User: Here are a bacterial protein of the 4'-phosphopantetheinyl transferase superfamily and an 88-residue minibinder designed against it.

Target: MILWQQQASAPLAEALETLARHPELLHPDEIFASDGKARPGPSLAVRGLAKPLLVEALAGQGIELAACQISILPFNAPPEVRLPLALPPGLALHISLSHSGQRVLCLVVLEGRD

Starting binder: SLSERFKELFREGDVESLVKILKEEFKEPDDLILALNLVEIVLLEIEGLSMKEIWEVKQKAKEAYEKGGIDGFYEYLEEVLKKAIKKQ

Backbone model:
């Protein structure tokens, strides 16, 4: 069952500006591809938008992590939330990321298994 | 809220009202991801789809927009909603 759910959206330009001022929102693995090339800006911006929601969802479960400790990977396939610790049994943290030419949107879901 | 009204209409199976609301609220190309988000929520919360299944719906909605513009996008979303409601 869904224990917690939140969404956020922003103009792409605003999300990019926020990410430029707050690079600590991104995990190193989100920034650097295996070949050392930068990842597409809209895909990074929407991840930056999602980080506060992920931090809040985890804090509600008593788990304190900085945004840079959370990675949302892979790119160009269904994204998964990757953490430096295992979640308690029966919890799953899910994410949906979307962007258009001028807008980014994310949905964060914390699910409990029955 | 709009999200709660959308969920209520989905539970009632009223596809025509659902599509009407989306088209009236989200007319611009850059707002279509907001329309898609409302559909994602009912697929997740009510229909119980996995995040992978929802991701596939989003990819197909993008393809529908690329082929037929706004009209193609909403034609596909109507199909998705009809299919989901029939499974209820």

Where do they meet?

Expert: The site lies mostly on target strands, taking in I2, Q5, Q7, S9, H94 to S100, R103 to L105, L107, V109 and E111. The target's loops add A77 to P79, G101 and Q102. The binder faces this surface with its third and fourth helices. Every structure and every change in binding discussed here is computed, not measured.

User: Is W55Y in the binder bad news for binding?

Expert: Yes, predicted binding is far worse than for the starting design, which remains the running best. Binder W55, on helix 4, rests against target loop residues A77 and P78. The variant has no reliable pose, so its contacts are unknown. Tyrosine is still aromatic, but its single ring probably covers this nonpolar patch less well than tryptophan's broad indole.

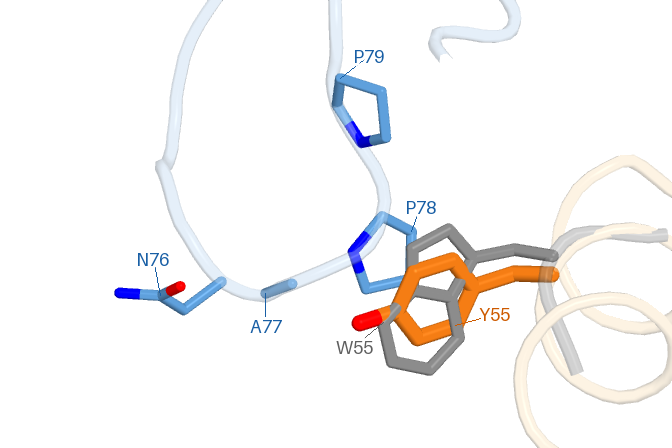
W55Y laid onto the earlier design's pose near target A77 and P78, with the old side chain gray, the new one orange and target residues blue. Each close-up shows one of several predicted models, with close polar atoms joined by dashes; the text counts only contacts that most of the models share.

User: Following S3Q, how does the binder compare with the running best?

Expert: It is predicted to bind comparably, and the replacement is not kept. Binder S3, on helix 1, has no lasting contact with the target. The longer glutamine only grazes target Q5 and Q7, apparently too lightly to matter.

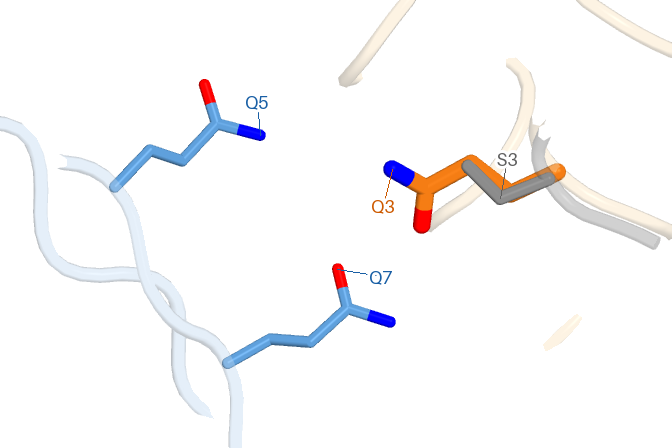
S3Q in the binder, with target Q5 and Q7.

User: Where does D30H belong: stronger binder, weaker binder or no change?

Expert: Weaker binder, by a large predicted margin. On helix 3, binder D30 hydrogen-bonds to target S100 and Q102 and to the backbone of G101 and Q102, while also leaning on Q102. No dependable pose emerges with histidine. A small carboxylate is well suited to accepting hydrogen bonds from a tight turn, where a bulkier ring may not fit.

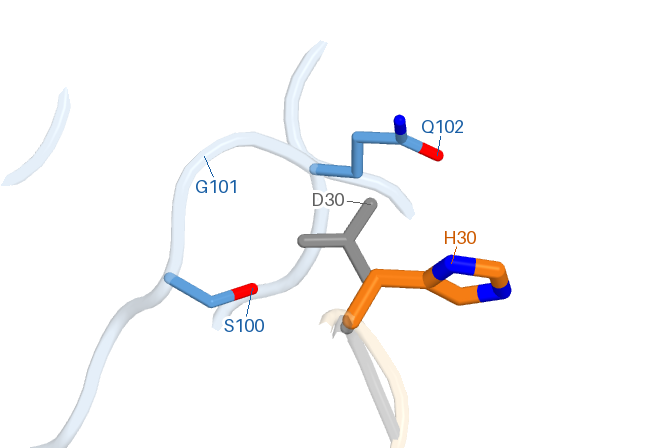
D30H beside target S100, G101 and Q102.

User: I only have budget for variants that improve binding. Does K58H qualify?

Expert: It doesn't; predicted binding falls sharply. Binder K58 reaches from helix 4 to hydrogen-bond with target S96, S98 and the backbone of L97. The variant cannot be placed with confidence. Histidine is shorter and mostly uncharged, so it probably cannot stand in for lysine's amino group along this strand.

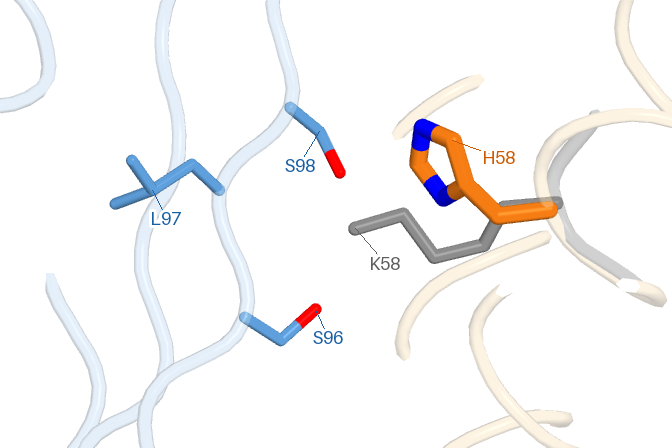
K58H laid onto the earlier design's pose, with target S96, L97 and S98.

User: Does I33L spell trouble for binding?

Expert: Yes, it is predicted to bind worse. Binder I33, on helix 3, nestles against target S98, H99, S100, R103 and V104. Leucine keeps S98 to S100 but loses R103 and V104. Target R103 also loses its salt bridge with binder D31 and its packing with binder L34. The two side chains are equally large and both nonpolar, so the position of the branch seems to matter.

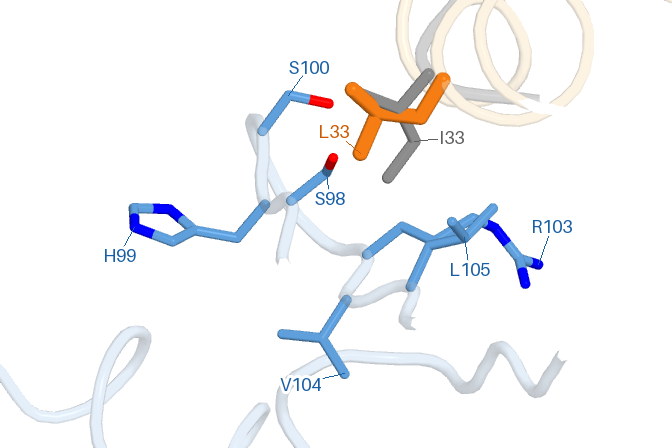
I33L among target S98 to S100 and R103 to L105.

User: How does E40K measure up against the running best?

Expert: It binds far worse in the prediction. Binder E40, on helix 3, hydrogen-bonds to target S96, and the lysine variant yields no trustworthy pose. The replacement turns a hydrogen-bond acceptor into a donor. It may also bring a positive charge too close to binder K58, which engages the same serine.

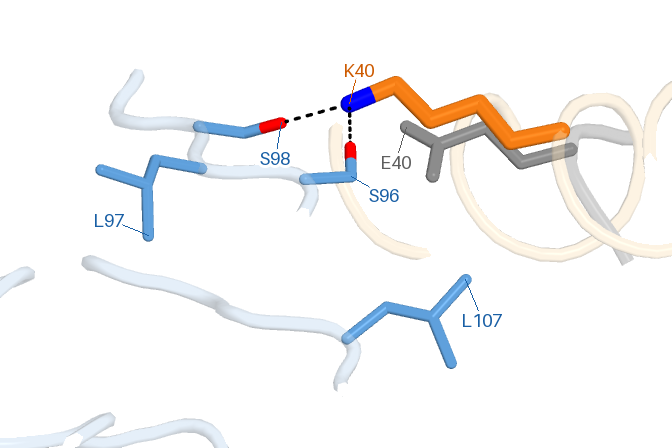
E40K with target S96 to S98 and L107.

User: Sort W55I for me: stronger, weaker or unchanged?

Expert: Much weaker, as modelled. No convincing pose shows what becomes of the packing against target A77 and P78. Isoleucine is nonpolar but compact, and together with the tyrosine result this suggests that the loop needs tryptophan's large, flat face.

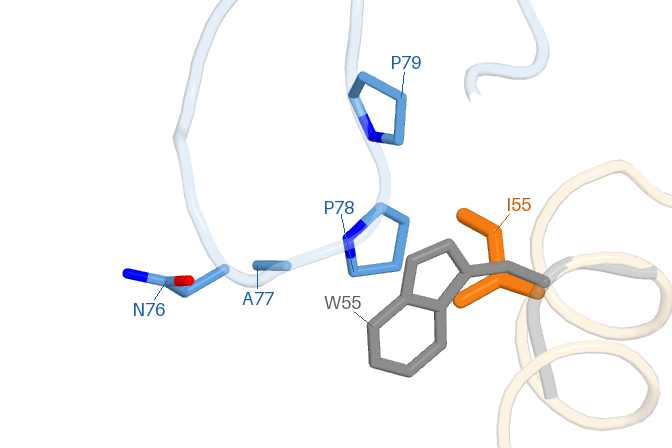
W55I laid onto the earlier design's pose, with target N76 to P79.

User: If I pay only for gains, does I33N make the cut?

Expert: It doesn't; computed binding drops steeply, and the pose is uncertain. Asparagine puts a polar amide where isoleucine fills the space between the target's S98 and R103 strands. It likely gives up nonpolar packing that leucine partly preserves, which would explain the larger loss.

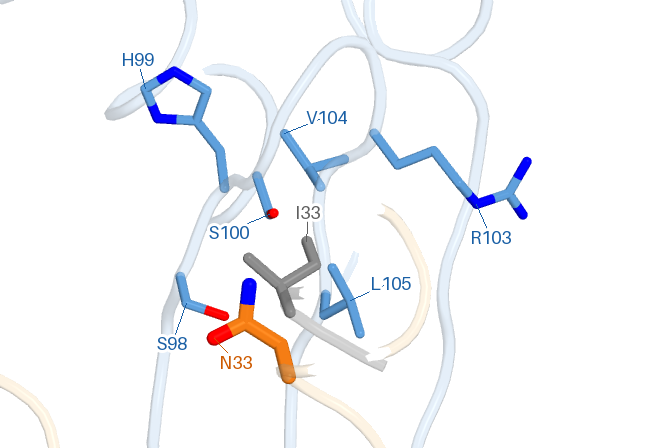
I33N among target S98 to S100 and R103 to L105.

User: Is K58V a setback?

Expert: Yes, a large one in the prediction, with no settled pose. Valine is short and has no polar group, so its side chain cannot make lysine's hydrogen bonds to target S96, L97 and S98.

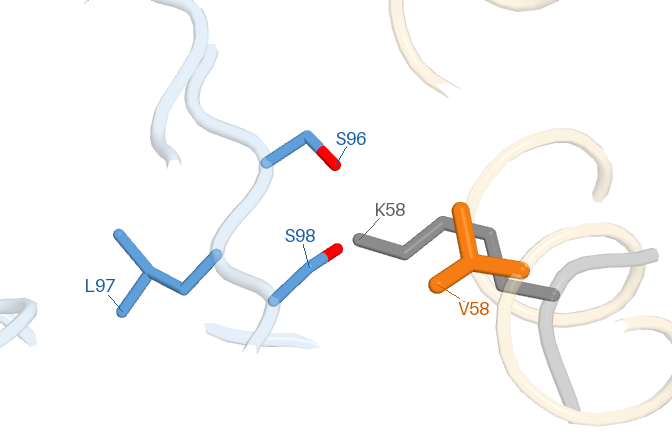
K58V facing target S96, L97 and S98.

User: After I41H, where does the binder stand relative to the running best?

Expert: Its predicted binding is far worse. Binder I41, on helix 3, only brushes target Q5 and Q7, and the variant has no reliable pose, so the contacts do not explain a loss this large. Perhaps a polar ring is hard to accommodate between the helix and the sheet.

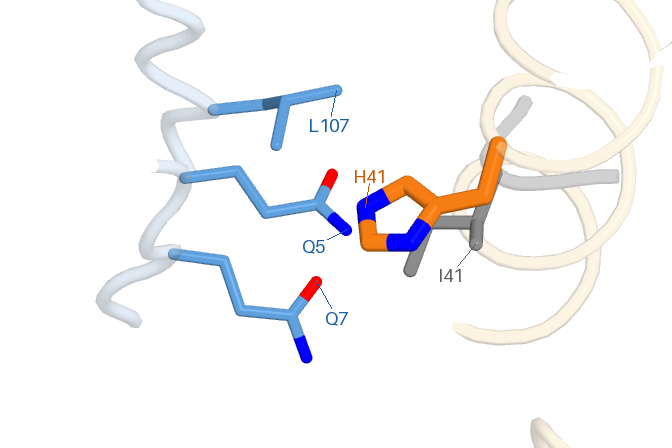
I41H with target Q5, Q7 and L107.

User: Which bin takes K58L: stronger, weaker or no change?

Expert: Weaker, and greatly so by prediction. Again the binder cannot be confidently positioned. Leucine reaches farther than valine but offers no side-chain hydrogen bond to the target's S96 to S98 stretch, so added nonpolar bulk appears to be no substitute.

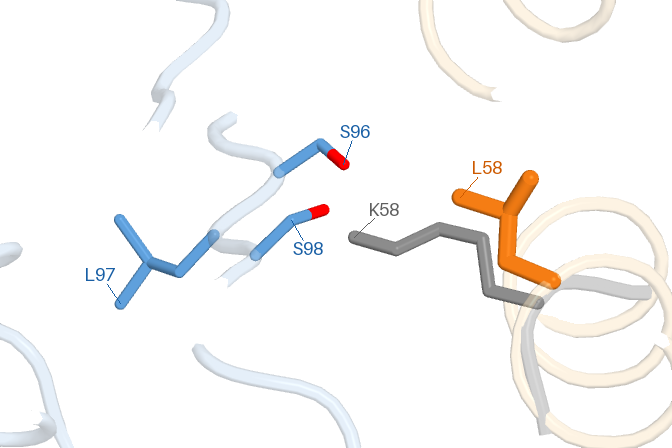
K58L laid onto the earlier design's pose, with target S96, L97 and S98.

User: Does L34I earn a place in a budget reserved for improvements?

Expert: It doesn't; predicted binding is about flat. At this helix 3 position, both leucine and isoleucine lie against target R103. The hydrogen bond from binder N37 to target Q7 disappears at no evident cost. Branching seems less important here than at binder position 33.

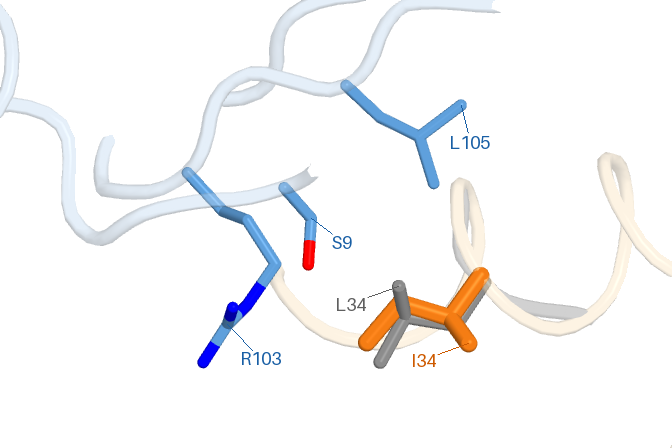
L34I with target S9, R103 and L105.

User: Is D31N bad news?

Expert: Yes, binding is expected to be worse. Binder D31, on helix 3, forms a salt bridge with target R103, whereas neutral asparagine makes only glancing contact. The bond from binder N37 to target Q7 also goes, but L34I loses that harmlessly, so the missing charge is the likelier cause.

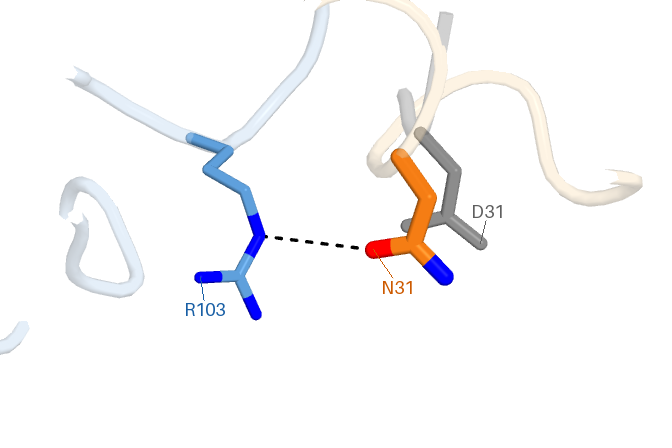
D31N beside target R103.

User: With N37P, how does binding compare with the running best?

Expert: It is predicted to be better, and this variant becomes the running best. Binder N37, on helix 3, hydrogen-bonds to target Q7 and packs against L105. Proline gives up the bond and sits against both residues.

The surroundings shift as well. Binder S3 and K7 gain hydrogen bonds to target Q5, and binder I41 settles onto target L107. Meanwhile binder D30 loses its backbone bond and packing with target Q102, and binder I33 slips off target R103. Proline often disrupts a helix, but here its compact ring may let the helix seat more favorably on the sheet.

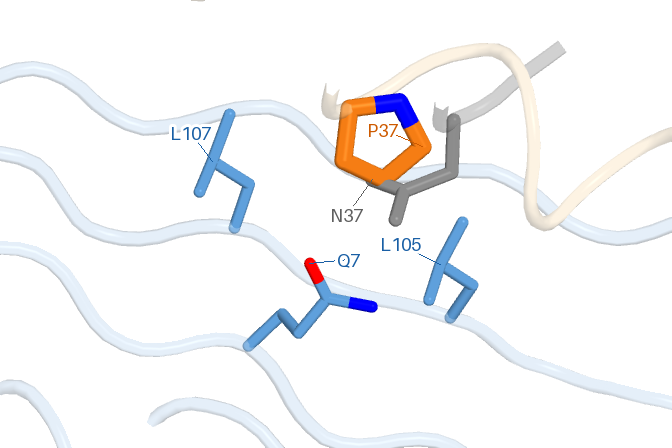
N37P with target Q7, L105 and L107.

User: On top of N37P, is E40L stronger, weaker or unchanged?

Expert: Far weaker, according to the prediction, and without a dependable pose. In the running best, binder E40 hydrogen-bonds to target S96 and also lies against L107. Leucine could in principle supply the packing but not the bond, which points to the carboxylate as the important part.

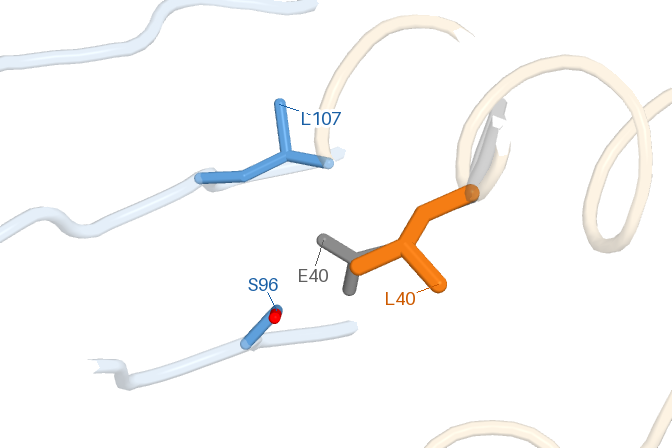
E40L laid onto the earlier design's pose, with target S96 and L107.

User: Does K58R qualify as an improvement worth paying for?

Expert: It doesn't; predicted binding goes down a long way, and no firm pose emerges. Arginine keeps the positive charge and can donate hydrogen bonds, but its tip is wide and flat. Taken with histidine, valine and leucine, this suggests that target S96, S98 and the L97 backbone call for lysine's particular reach and compact charged end.

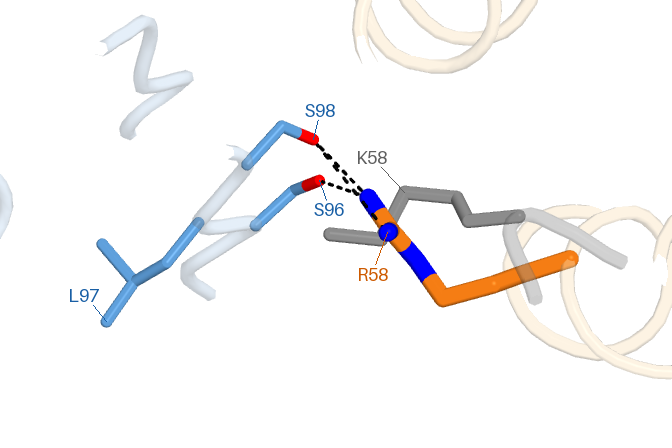
K58R facing target S96, L97 and S98.

User: Does L44T hurt binding?

Expert: Yes, severely, as computed. In the running best, binder L44 on helix 3 is pressed against target H94 and V109. The variant's placement is unresolved, but the smaller, more polar threonine probably leaves that patch poorly covered, and it is also less favorable in a helix.

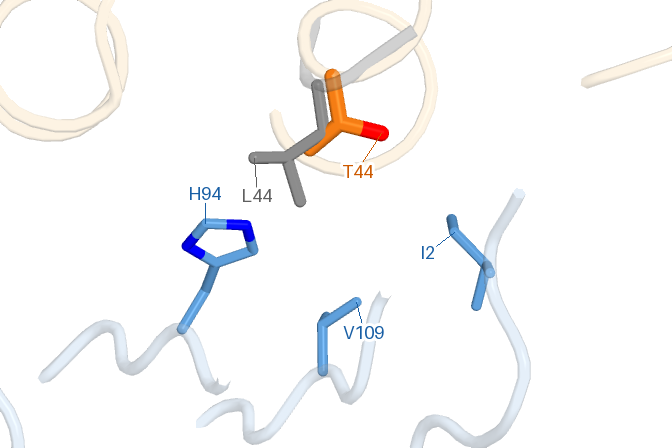
L44T laid onto the earlier design's pose, with target I2, H94 and V109.

User: How does E40K compare with the running best now that N37P is present?

Expert: It is again predicted to bind far worse, with no credible pose. Binder E40 still bonds to target S96 in this background, and lysine cannot take over as an acceptor. Both lysine and leucine remove the carboxylate, so its loss is the simplest shared explanation.

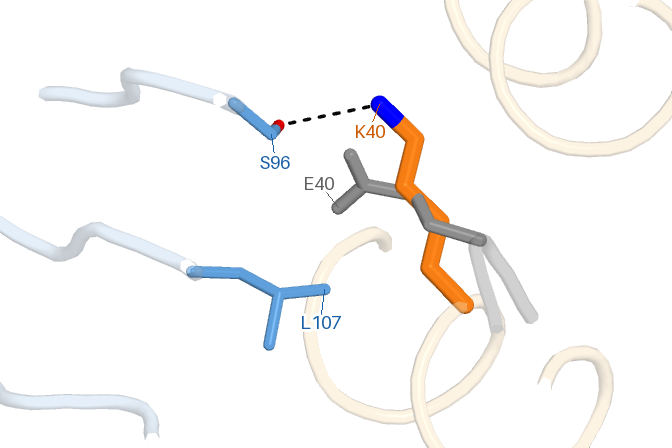
E40K with target S96 and L107.

User: And E47I: stronger, weaker or no change?

Expert: Stronger, by a large predicted margin, so it joins N37P in the running best. Neither glutamate nor isoleucine at this helix 3 position holds a steady contact with the target. Elsewhere, binder I33 regains target R103 and binder E45 packs against target I2, while binder S3 and K7 lose their bonds to target Q5. These shifts do not clearly account for the gain. The effect may be indirect, through the binder's own packing or the removal of a negative charge.

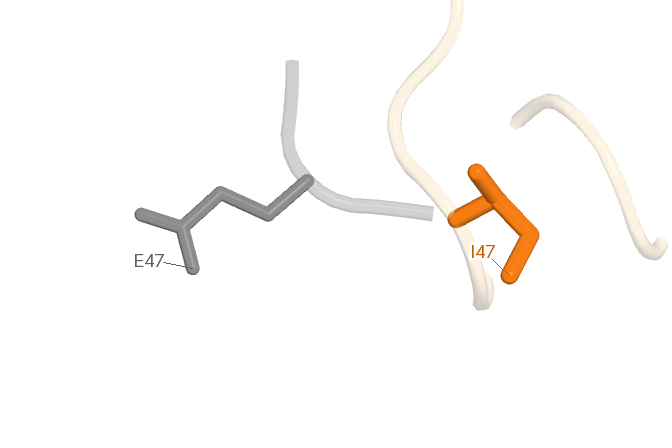
E47I with the old binder laid onto the new pose, and no target residue near enough to be drawn.

User: Which design is best overall?

Expert: The N37P/E47I binder, which is predicted to bind far better than the start and has a confidently modelled interface.

Final binder: SLSERFKELFREGDVESLVKILKEEFKEPDDLILALPLVEIVLLEIIGLSMKEIWEVKQKAKEAYEKGGIDGFYEYLEEVLKKAIKKQ

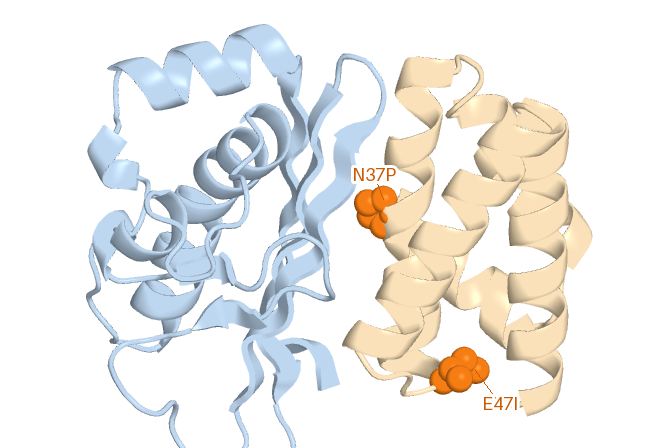
The whole final complex, with the target pale blue, the binder pale orange and the side chains that differ from the start as orange spheres.

User: What does this target want from a binder?

Expert: The predictions favor a polar anchor surrounded by closely fitted nonpolar side chains. The anchor is binder K58, bonding to target S96, S98 and the L97 backbone, together with binder E40, bonding to target S96. Even arginine is a poor substitute for that lysine.

Around it, they favor binder I33 against target S98, H99, R103 and L105, leucine or isoleucine at binder 34 against target R103, and binder P37 against target Q7 and L105. Binder I41 covers target I2, Q5 and L107, binder L44 covers target H94 and V109, and binder W55 covers target A77 and P78. Isoleucine is preferred to glutamate at binder 47, though it makes no steady contact. Binder D30 and D31 matter in the starting design and are worth keeping, although neither is among the final design's steady contacts.

The predictions argue against removing the carboxylate at binder 40, replacing K58, shrinking W55, changing the branching of I33, or putting polar side chains at binder positions 33, 41 and 44.